Designing a nanobody against a phage head-to-tail adaptor

The surface our nanobody covers is a patch of helix and loop, with a little strand, on the head-to-tail adaptor of a Caudoviricetes phage. It mixes charged, aromatic and very small residues.

The target sequence is MHDEHKLTAVRAAAAYGERVAIFAETLPAAQGIMPEFEALGIMADVVARFRRVNGSHSIAFDRSGGSIEFRSLNSNGCRGASFDRVYVPVCTEPDKVREVLPCLNVSGGPLVGY

The starting nanobody is QVQLQESGGGLVQPGGSLRLSCTASESISNFQYIGWYRQISGKERELVARIAMSAPETDYSDSVKGRFTITRDNTKNTVYLQMNSLKRGDTAVYYCNAYRRVGNRAEHIWGQGTQVTVSS

A model of the two together, with the target as the first chain:
Amino acid sequence: MHDEHKLTAVRAAAAYGERVAIFAETLPAAQGIMPEFEALGIMADVVARFRRVNGSHSIAFDRSGGSIEFRSLNSNGCRGASFDRVYVPVCTEPDKVREVLPCLNVSGGPLVGY
Amino acid sequence: QVQLQESGGGLVQPGGSLRLSCTASESISNFQYIGWYRQISGKERELVARIAMSAPETDYSDSVKGRFTITRDNTKNTVYLQMNSLKRGDTAVYYCNAYRRVGNRAEHIWGQGTQVTVSS
Repeated sequence: MHDEHKLTAVRAAAAYGERVAIFAETLPAAQGIMPEFEALGIMADVVARFRRVNGSHSIAFDRSGGSIEFRSLNSNGCRGASFDRVYVPVCTEPDKVREVLPCLNVSGGPLVGY
Repeated sequence: QVQLQESGGGLVQPGGSLRLSCTASESISNFQYIGWYRQISGKERELVARIAMSAPETDYSDSVKGRFTITRDNTKNTVYLQMNSLKRGDTAVYYCNAYRRVGNRAEHIWGQGTQVTVSS
């Protein structure tokens, strides 16, 4: 995942309290992105809390109330969830994109290809 | 419940200035951010500027950077948008928006909008 996307996601969650979802094709692929966030120099400044729960990886920003969640396109990953910003791989199939779009219905926030 | 009162819109010549105000019915510190969106006729509503309540962060759309400035006054529960060097392309309805999380739910509160018209 390009640093530009990671920095934008961190600012959305840490400064603006947004709930961000990052999707990948598989759960291991999605969970493998979280270490890239840990390597960002700004993560110490924003008081990030990294959670590694079986089947559920996330970053919480307690100061703002925002979060970054790592989800799989192969699961029912958006059922009942509302997000302000969603990232999907640029090659994501149209049917899978349509399954993710309802996550943004309340916020009207962006769907970003990475 | 929470209400946003917008003011300061109007008619101005190109190159002129306006200052929009958005006053919340409760403390603005209760929100994650407050900002301004606009709807140019025939286009979708777009973010103009927003200011975070928990960090010294501001966001601007590229089309307004360097011309518009967003600020807040917590004692007046008010967020301001100073619009300088106005162009005909800035003509739109401007909406105040406040965002907060209530438990697991996101809550967006919208003002009713104020018209800004840039015309000679």

Residues are numbered sequentially along each chain, without an antibody scheme. All structures and binding effects here are predicted, not measured. Each mutant carries swaps in the nanobody and is compared with the template, the best design so far. The starting template has no reliably modelled position on the target.

We begin with S54D and H108N, a mutant that appears, as modelled, to be a weaker binder. It adds an acid to the CDR2 loop and an amide to CDR3. Neither design docks convincingly, so contacts cannot explain the difference.

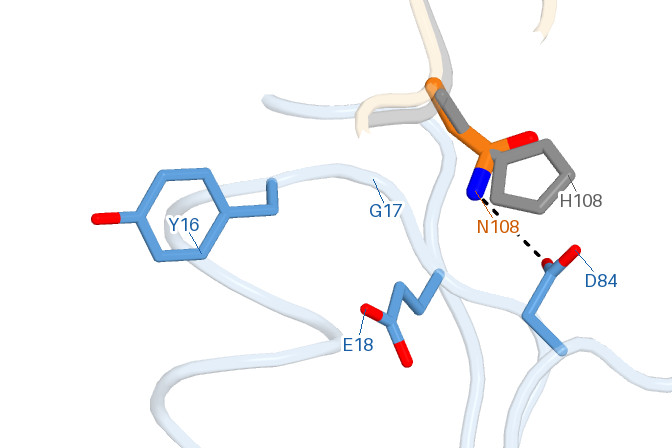
H108N near target Tyr16, Glu18 and Asp84, with the old binder overlaid on the new pose, the old side chain gray, the new orange and target residues blue. Each close-up shows one of several predicted models, with close polar atoms joined by dashes; the text goes by what most predictions agree on, which may be fewer bonds.

Relative to the template, A106P is predicted to bind worse. Proline restricts the CDR3 backbone, but without a dependable pose we cannot say whether that is the cause.

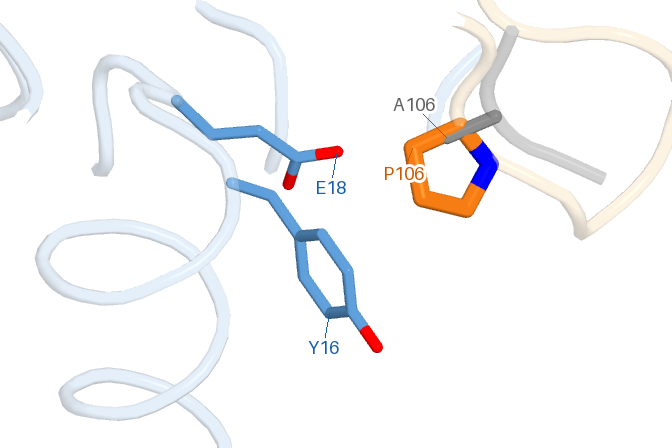
A106P near target Tyr16 and Glu18, with the old binder overlaid.

For R50F with S54Y, computed binding is weaker. CDR2 trades a positive charge and a small hydroxyl side chain for aromatic rings, and its placement stays uncertain.

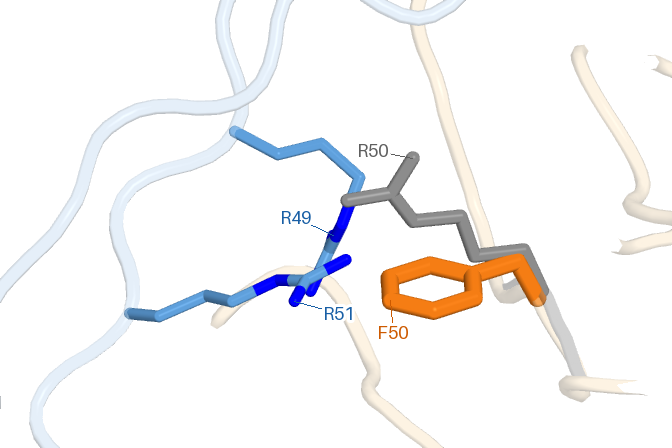
R50F near target Arg49 and Arg51, with the old binder overlaid.

The Y33K, D59E, Y99H mutant also models as a weaker binder. It removes tyrosines from CDR1 and CDR3 and lengthens an acid in CDR2, again with no trustworthy contacts to interpret.

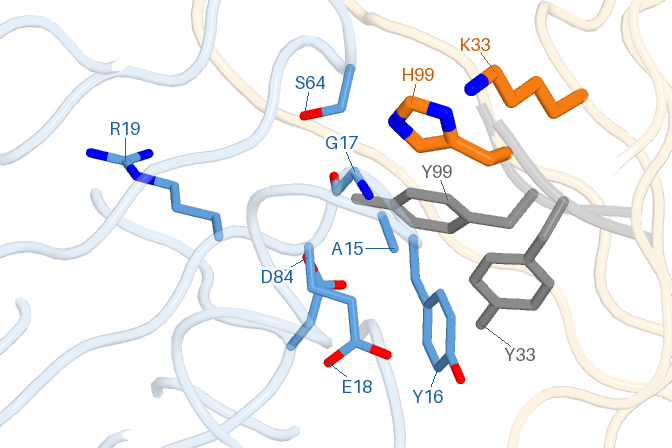
Y99H and Y33K with target Tyr16, Glu18 and Asp84.

Against the template, S54A is expected to bind better. A well-defined complex now appears, with the nanobody's Ala54 against target Ser64. The swap removes only a hydroxyl, so we may infer that a small nonpolar group suits this spot. This mutant becomes the template.

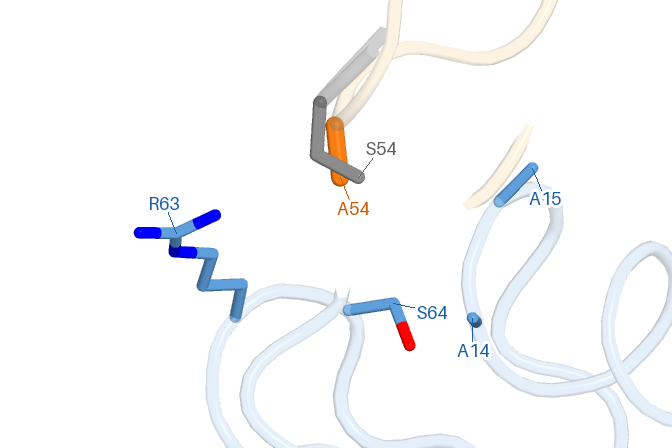
S54A with target Ala14, Ala15, Arg63 and Ser64.

With E57D, Y99E and A106N, predicted binding falls sharply, and the pose becomes uncertain. In the template, Glu57 forms a salt bridge with target Arg11, and Tyr99 hydrogen-bonds to target Asp84, while Ala106 only grazes the surface. The shorter Asp57 may not reach its partner, and Glu99 would put an acid beside an acid.

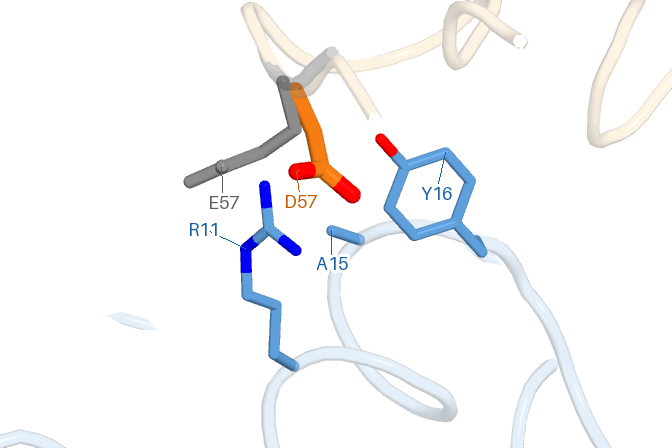
E57D on the template's pose, with target Arg11, Ala15 and Tyr16.

The R50V, I51R, R101Y mutant is modelled as a far weaker binder and no longer docks reliably. The template's Arg50 lies against target Tyr16 and pairs with Glu18, and its Ile51 just brushes Tyr16. Its Arg101 pairs with target Asp84, though close to the like charge of Arg19. Losing these salt bridges is a plausible cause, but we cannot separate the swaps.

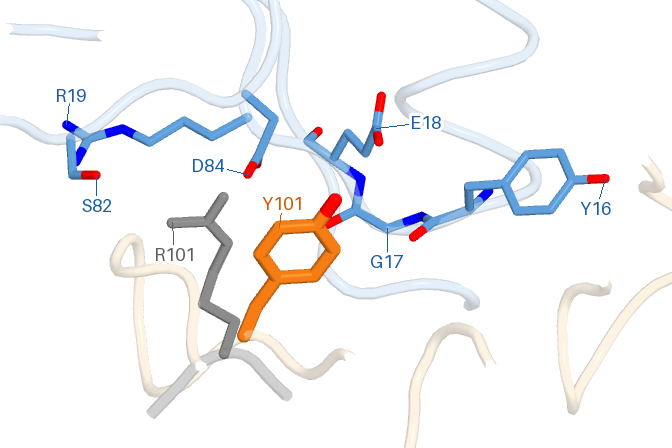
R101Y on the template's pose, with target Arg19 and Asp84.

Compared with the template, Y99G is predicted to bind far worse. Glycine has no side chain to rest against target Asp84 or hydrogen-bond to it, and it loosens the backbone. The defined pose disappears with this single swap, suggesting that position 99 is an anchor.

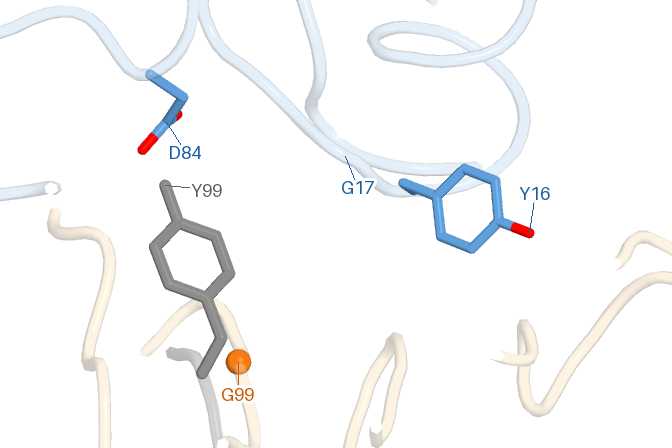
Y99G with target Tyr16, Gly17 and Asp84.

For A55L, Y99R and A106P together, computed binding is stronger. Leu55 covers target Ala14 as well as Ala15, Arg99 makes a salt bridge with Asp84, and Pro106 has no lasting contact. Elsewhere, the nanobody's Gln32 gains hydrogen bonds to the target backbone at Gly17 and Ser64, and Ala52 meets Ala15. Its Arg101 leaves target Arg19, and its Asp59 loses a hydrogen bond to Tyr16. Better charge pairing and nonpolar cover are likely reasons, though no swap can claim the gain alone. The template takes all three.

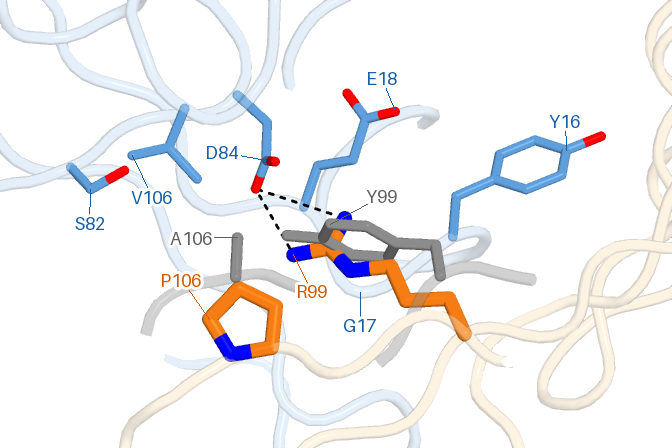
Y99R and A106P with target Ser82, Asp84 and Val106.

The T58S, R101L mutant looks, in the model, like a stronger binder. Ser58 keeps the backbone hydrogen bonds to target Arg11 and Tyr16, which need no particular side chain. Leu101 gives up arginine's hydrogen bond to the target's Gly17 backbone and settles against Gly65, where the lack of a side chain may leave room for a nonpolar group. Both swaps join the template.

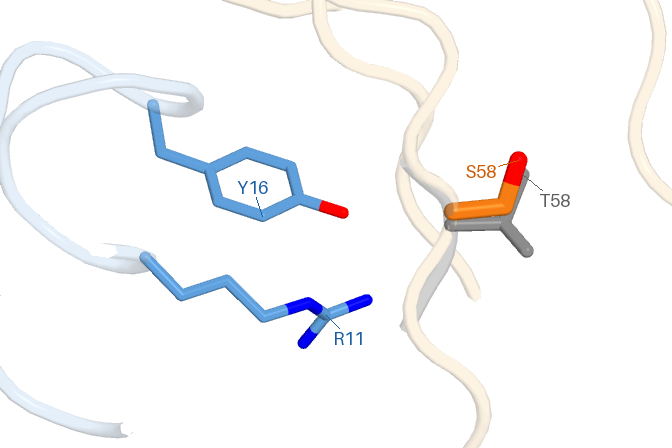
T58S with target Arg11 and Tyr16.

Relative to this template, R50S is expected to bind worse. Serine loses the salt bridge to target Glu18 and hardly reaches Tyr16. The nanobody's Glu57 and Ser58 also lose contacts with Tyr16, although Asp59 gains a hydrogen bond to it. Arginine apparently contributes both its charge and its length.

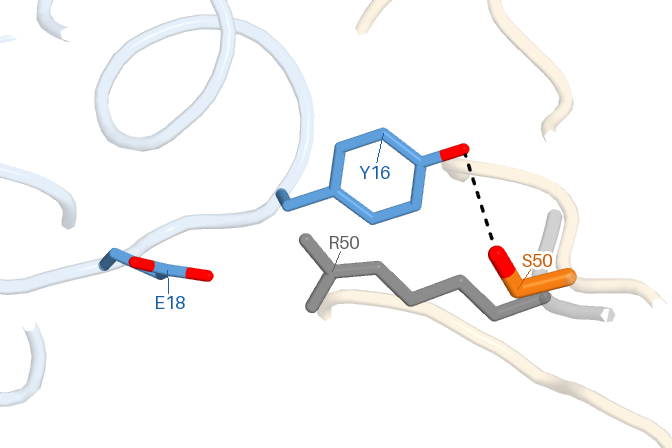
R50S with target Tyr16 and Glu18.

With Y33F, A54I and L101F, predicted binding is much weaker. Each keeps its target neighbours: Tyr16 for Phe33, Arg63 and Ser64 for Ile54, and Gly65 for Phe101. However, the nanobody's Gln32 loses its hold on target Gly17, whose backbone now bonds to Arg99. Added bulk may shift the loops, but the contacts do not fully explain so large a drop.

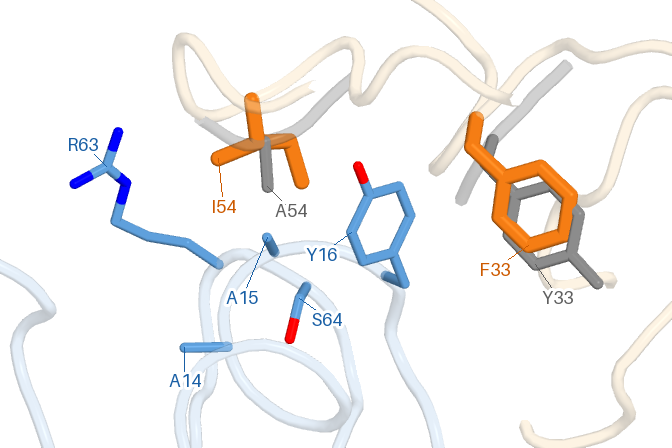
A54I and Y33F with target Tyr16, Arg63 and Ser64.

The R50V, L55E, E57Y mutant comes out of the modelling as a much weaker binder, with no settled pose. It removes the salt bridges to target Glu18 and Arg11 and puts a charge where leucine covered Ala14 and Ala15. Any of these could hurt.

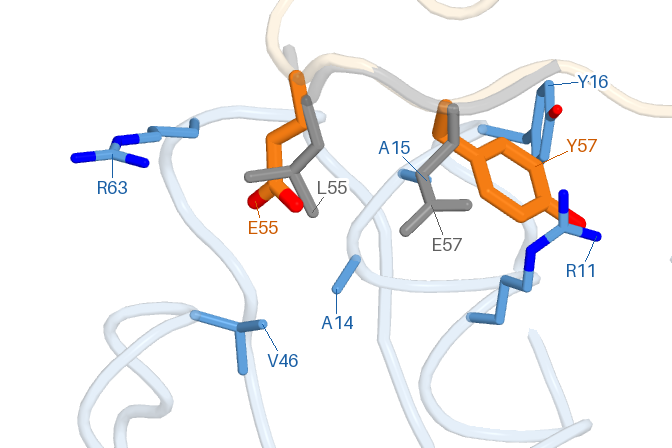
E57Y and L55E on the template's pose, with target Arg11, Ala14, Ala15 and Tyr16.

Against the template, A52Y with D59W and R99Q is predicted to bind far worse, and docking becomes unreliable. Tyrosine may crowd the space that Ala52 fills beside target Ala15 and Tyr16. Neutral Trp59 and Gln99 cannot keep the template's salt bridges to target Arg11 and Asp84.

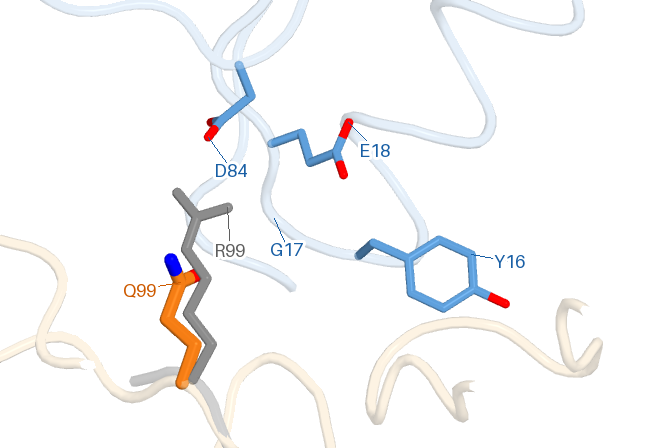
R99Q on the template's pose, with target Glu18 and Asp84.

For Y33T, R50S and L55Y, computed binding is far weaker. Thr33 still touches target Tyr16, and Tyr55 extends to Arg63 and Val46, hydrogen-bonding to the latter's backbone. But Ser50 again forfeits target Glu18, and the nanobody's Asp59 loses its salt bridge to Arg11 and its packing against Tyr16. Notice that new contacts at the edge need not repay losses at the centre.

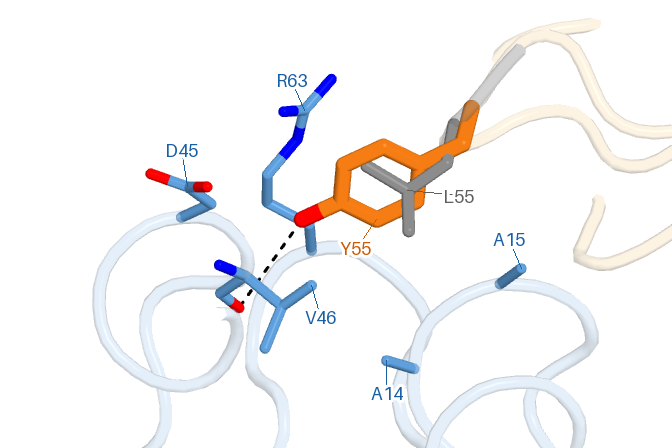
L55Y with target Ala14, Ala15, Val46 and Arg63.

The Q32E mutant is modelled as a far weaker binder and loses its defined pose. The template's Gln32 hydrogen-bonds to the target backbone at Gly17 and Ser64. Glutamate has almost the same shape, but it is charged and cannot donate a hydrogen bond, so the amide is probably what this pocket needs.

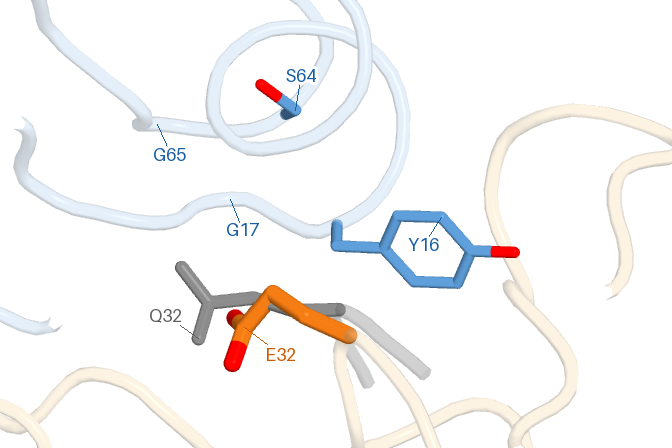
Q32E with target Gly17, Ser64 and Gly65.

Compared with the template, R99L is expected to bind far worse, again without a clear pose. Leucine offers target Asp84 neither a charge nor a hydrogen bond. Tyrosine and arginine both offer it a donor on a long side chain, which seems to be the requirement.

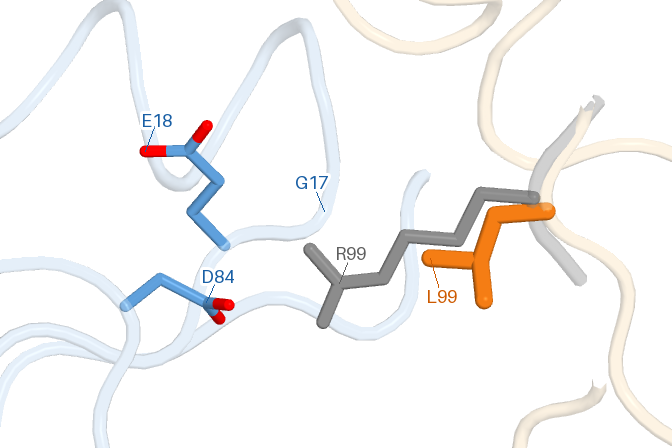
R99L on the template's pose, with target Gly17, Glu18 and Asp84.

With E57F, S58K and R99N, predicted binding drops steeply, and the placement is doubtful. Phe57 cannot pair with target Arg11, Lys58 brings a like charge near it, and Asn99 is neutral and probably too short for Asp84.

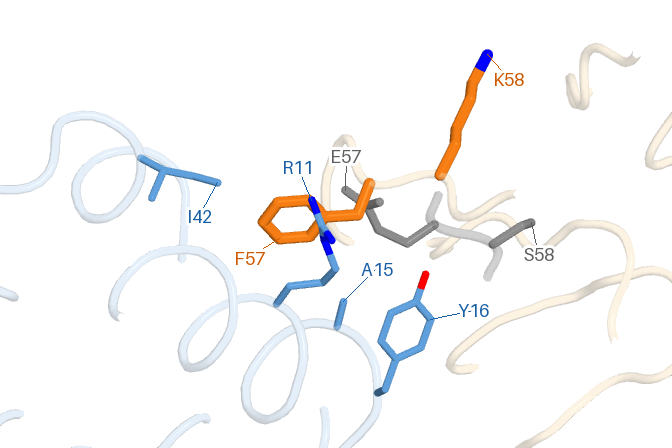
E57F and S58K with target Arg11, Ala15 and Tyr16.

The Q32T, L55K mutant models as a much weaker binder that fails to dock consistently. Threonine is likely too short to bridge target Gly17 and Ser64, and lysine brings a charge to the nonpolar Ala14 and Ala15.

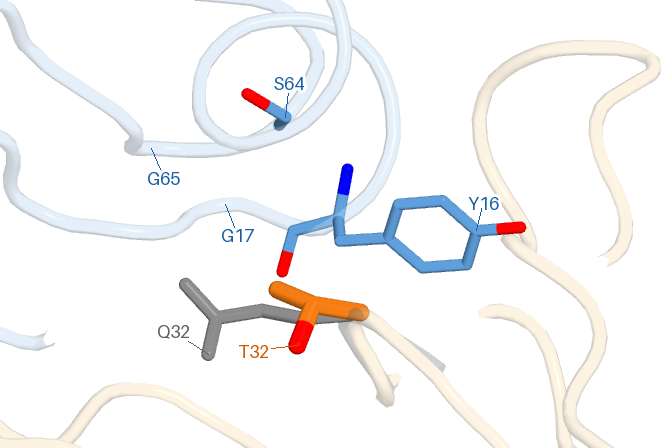
Q32T on the template's pose, with target Gly17 and Ser64.

The best design is therefore the template carrying S54A, A55L, T58S, Y99R, R101L and A106P. It has a confidently modelled interface and is predicted to bind far better than the starting nanobody.

Its sequence is QVQLQESGGGLVQPGGSLRLSCTASESISNFQYIGWYRQISGKERELVARIAMALPESDYSDSVKGRFTITRDNTKNTVYLQMNSLKRGDTAVYYCNARRLVGNRPEHIWGQGTQVTVSS

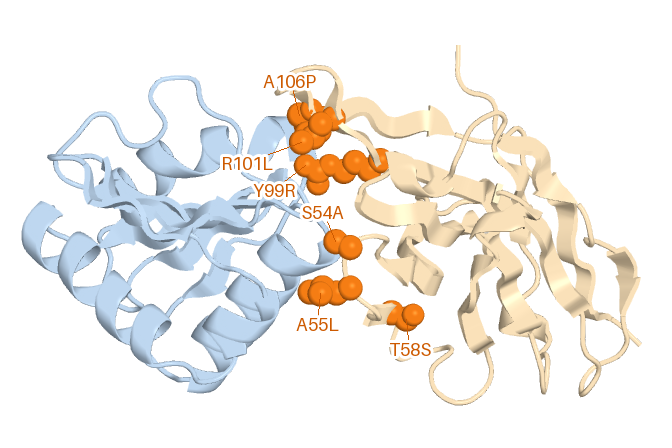
The final complex, with the target pale blue, the nanobody pale orange and side chains changed from the start as orange spheres.

What does this target want? The predictions favor a binder that surrounds target Tyr16, here with Tyr33, Arg50, Ala52 and residues 57 to 59, and answers the nearby charges. That means arginine at 99 for target Asp84, arginine at 50 for Glu18, and acids at 57 and 59 for Arg11. They also favor glutamine at 32 for the target backbone at Gly17 and Ser64, a small alanine at 54 beside Ser64, and leucines at 55 and 101 over target Ala14, Ala15 and Gly65.

Single swaps give the firmest evidence, at nanobody positions 32, 50, 54 and 99; the other preferences are inferred from contacts and combined swaps. The predictions argue against an acid at 32, a short or nonpolar residue at 99, and giving up Arg50. More tentatively, they disfavor a charge at 55, removing the acids at 57 and 59, and extra bulk at 52, 54 and 101.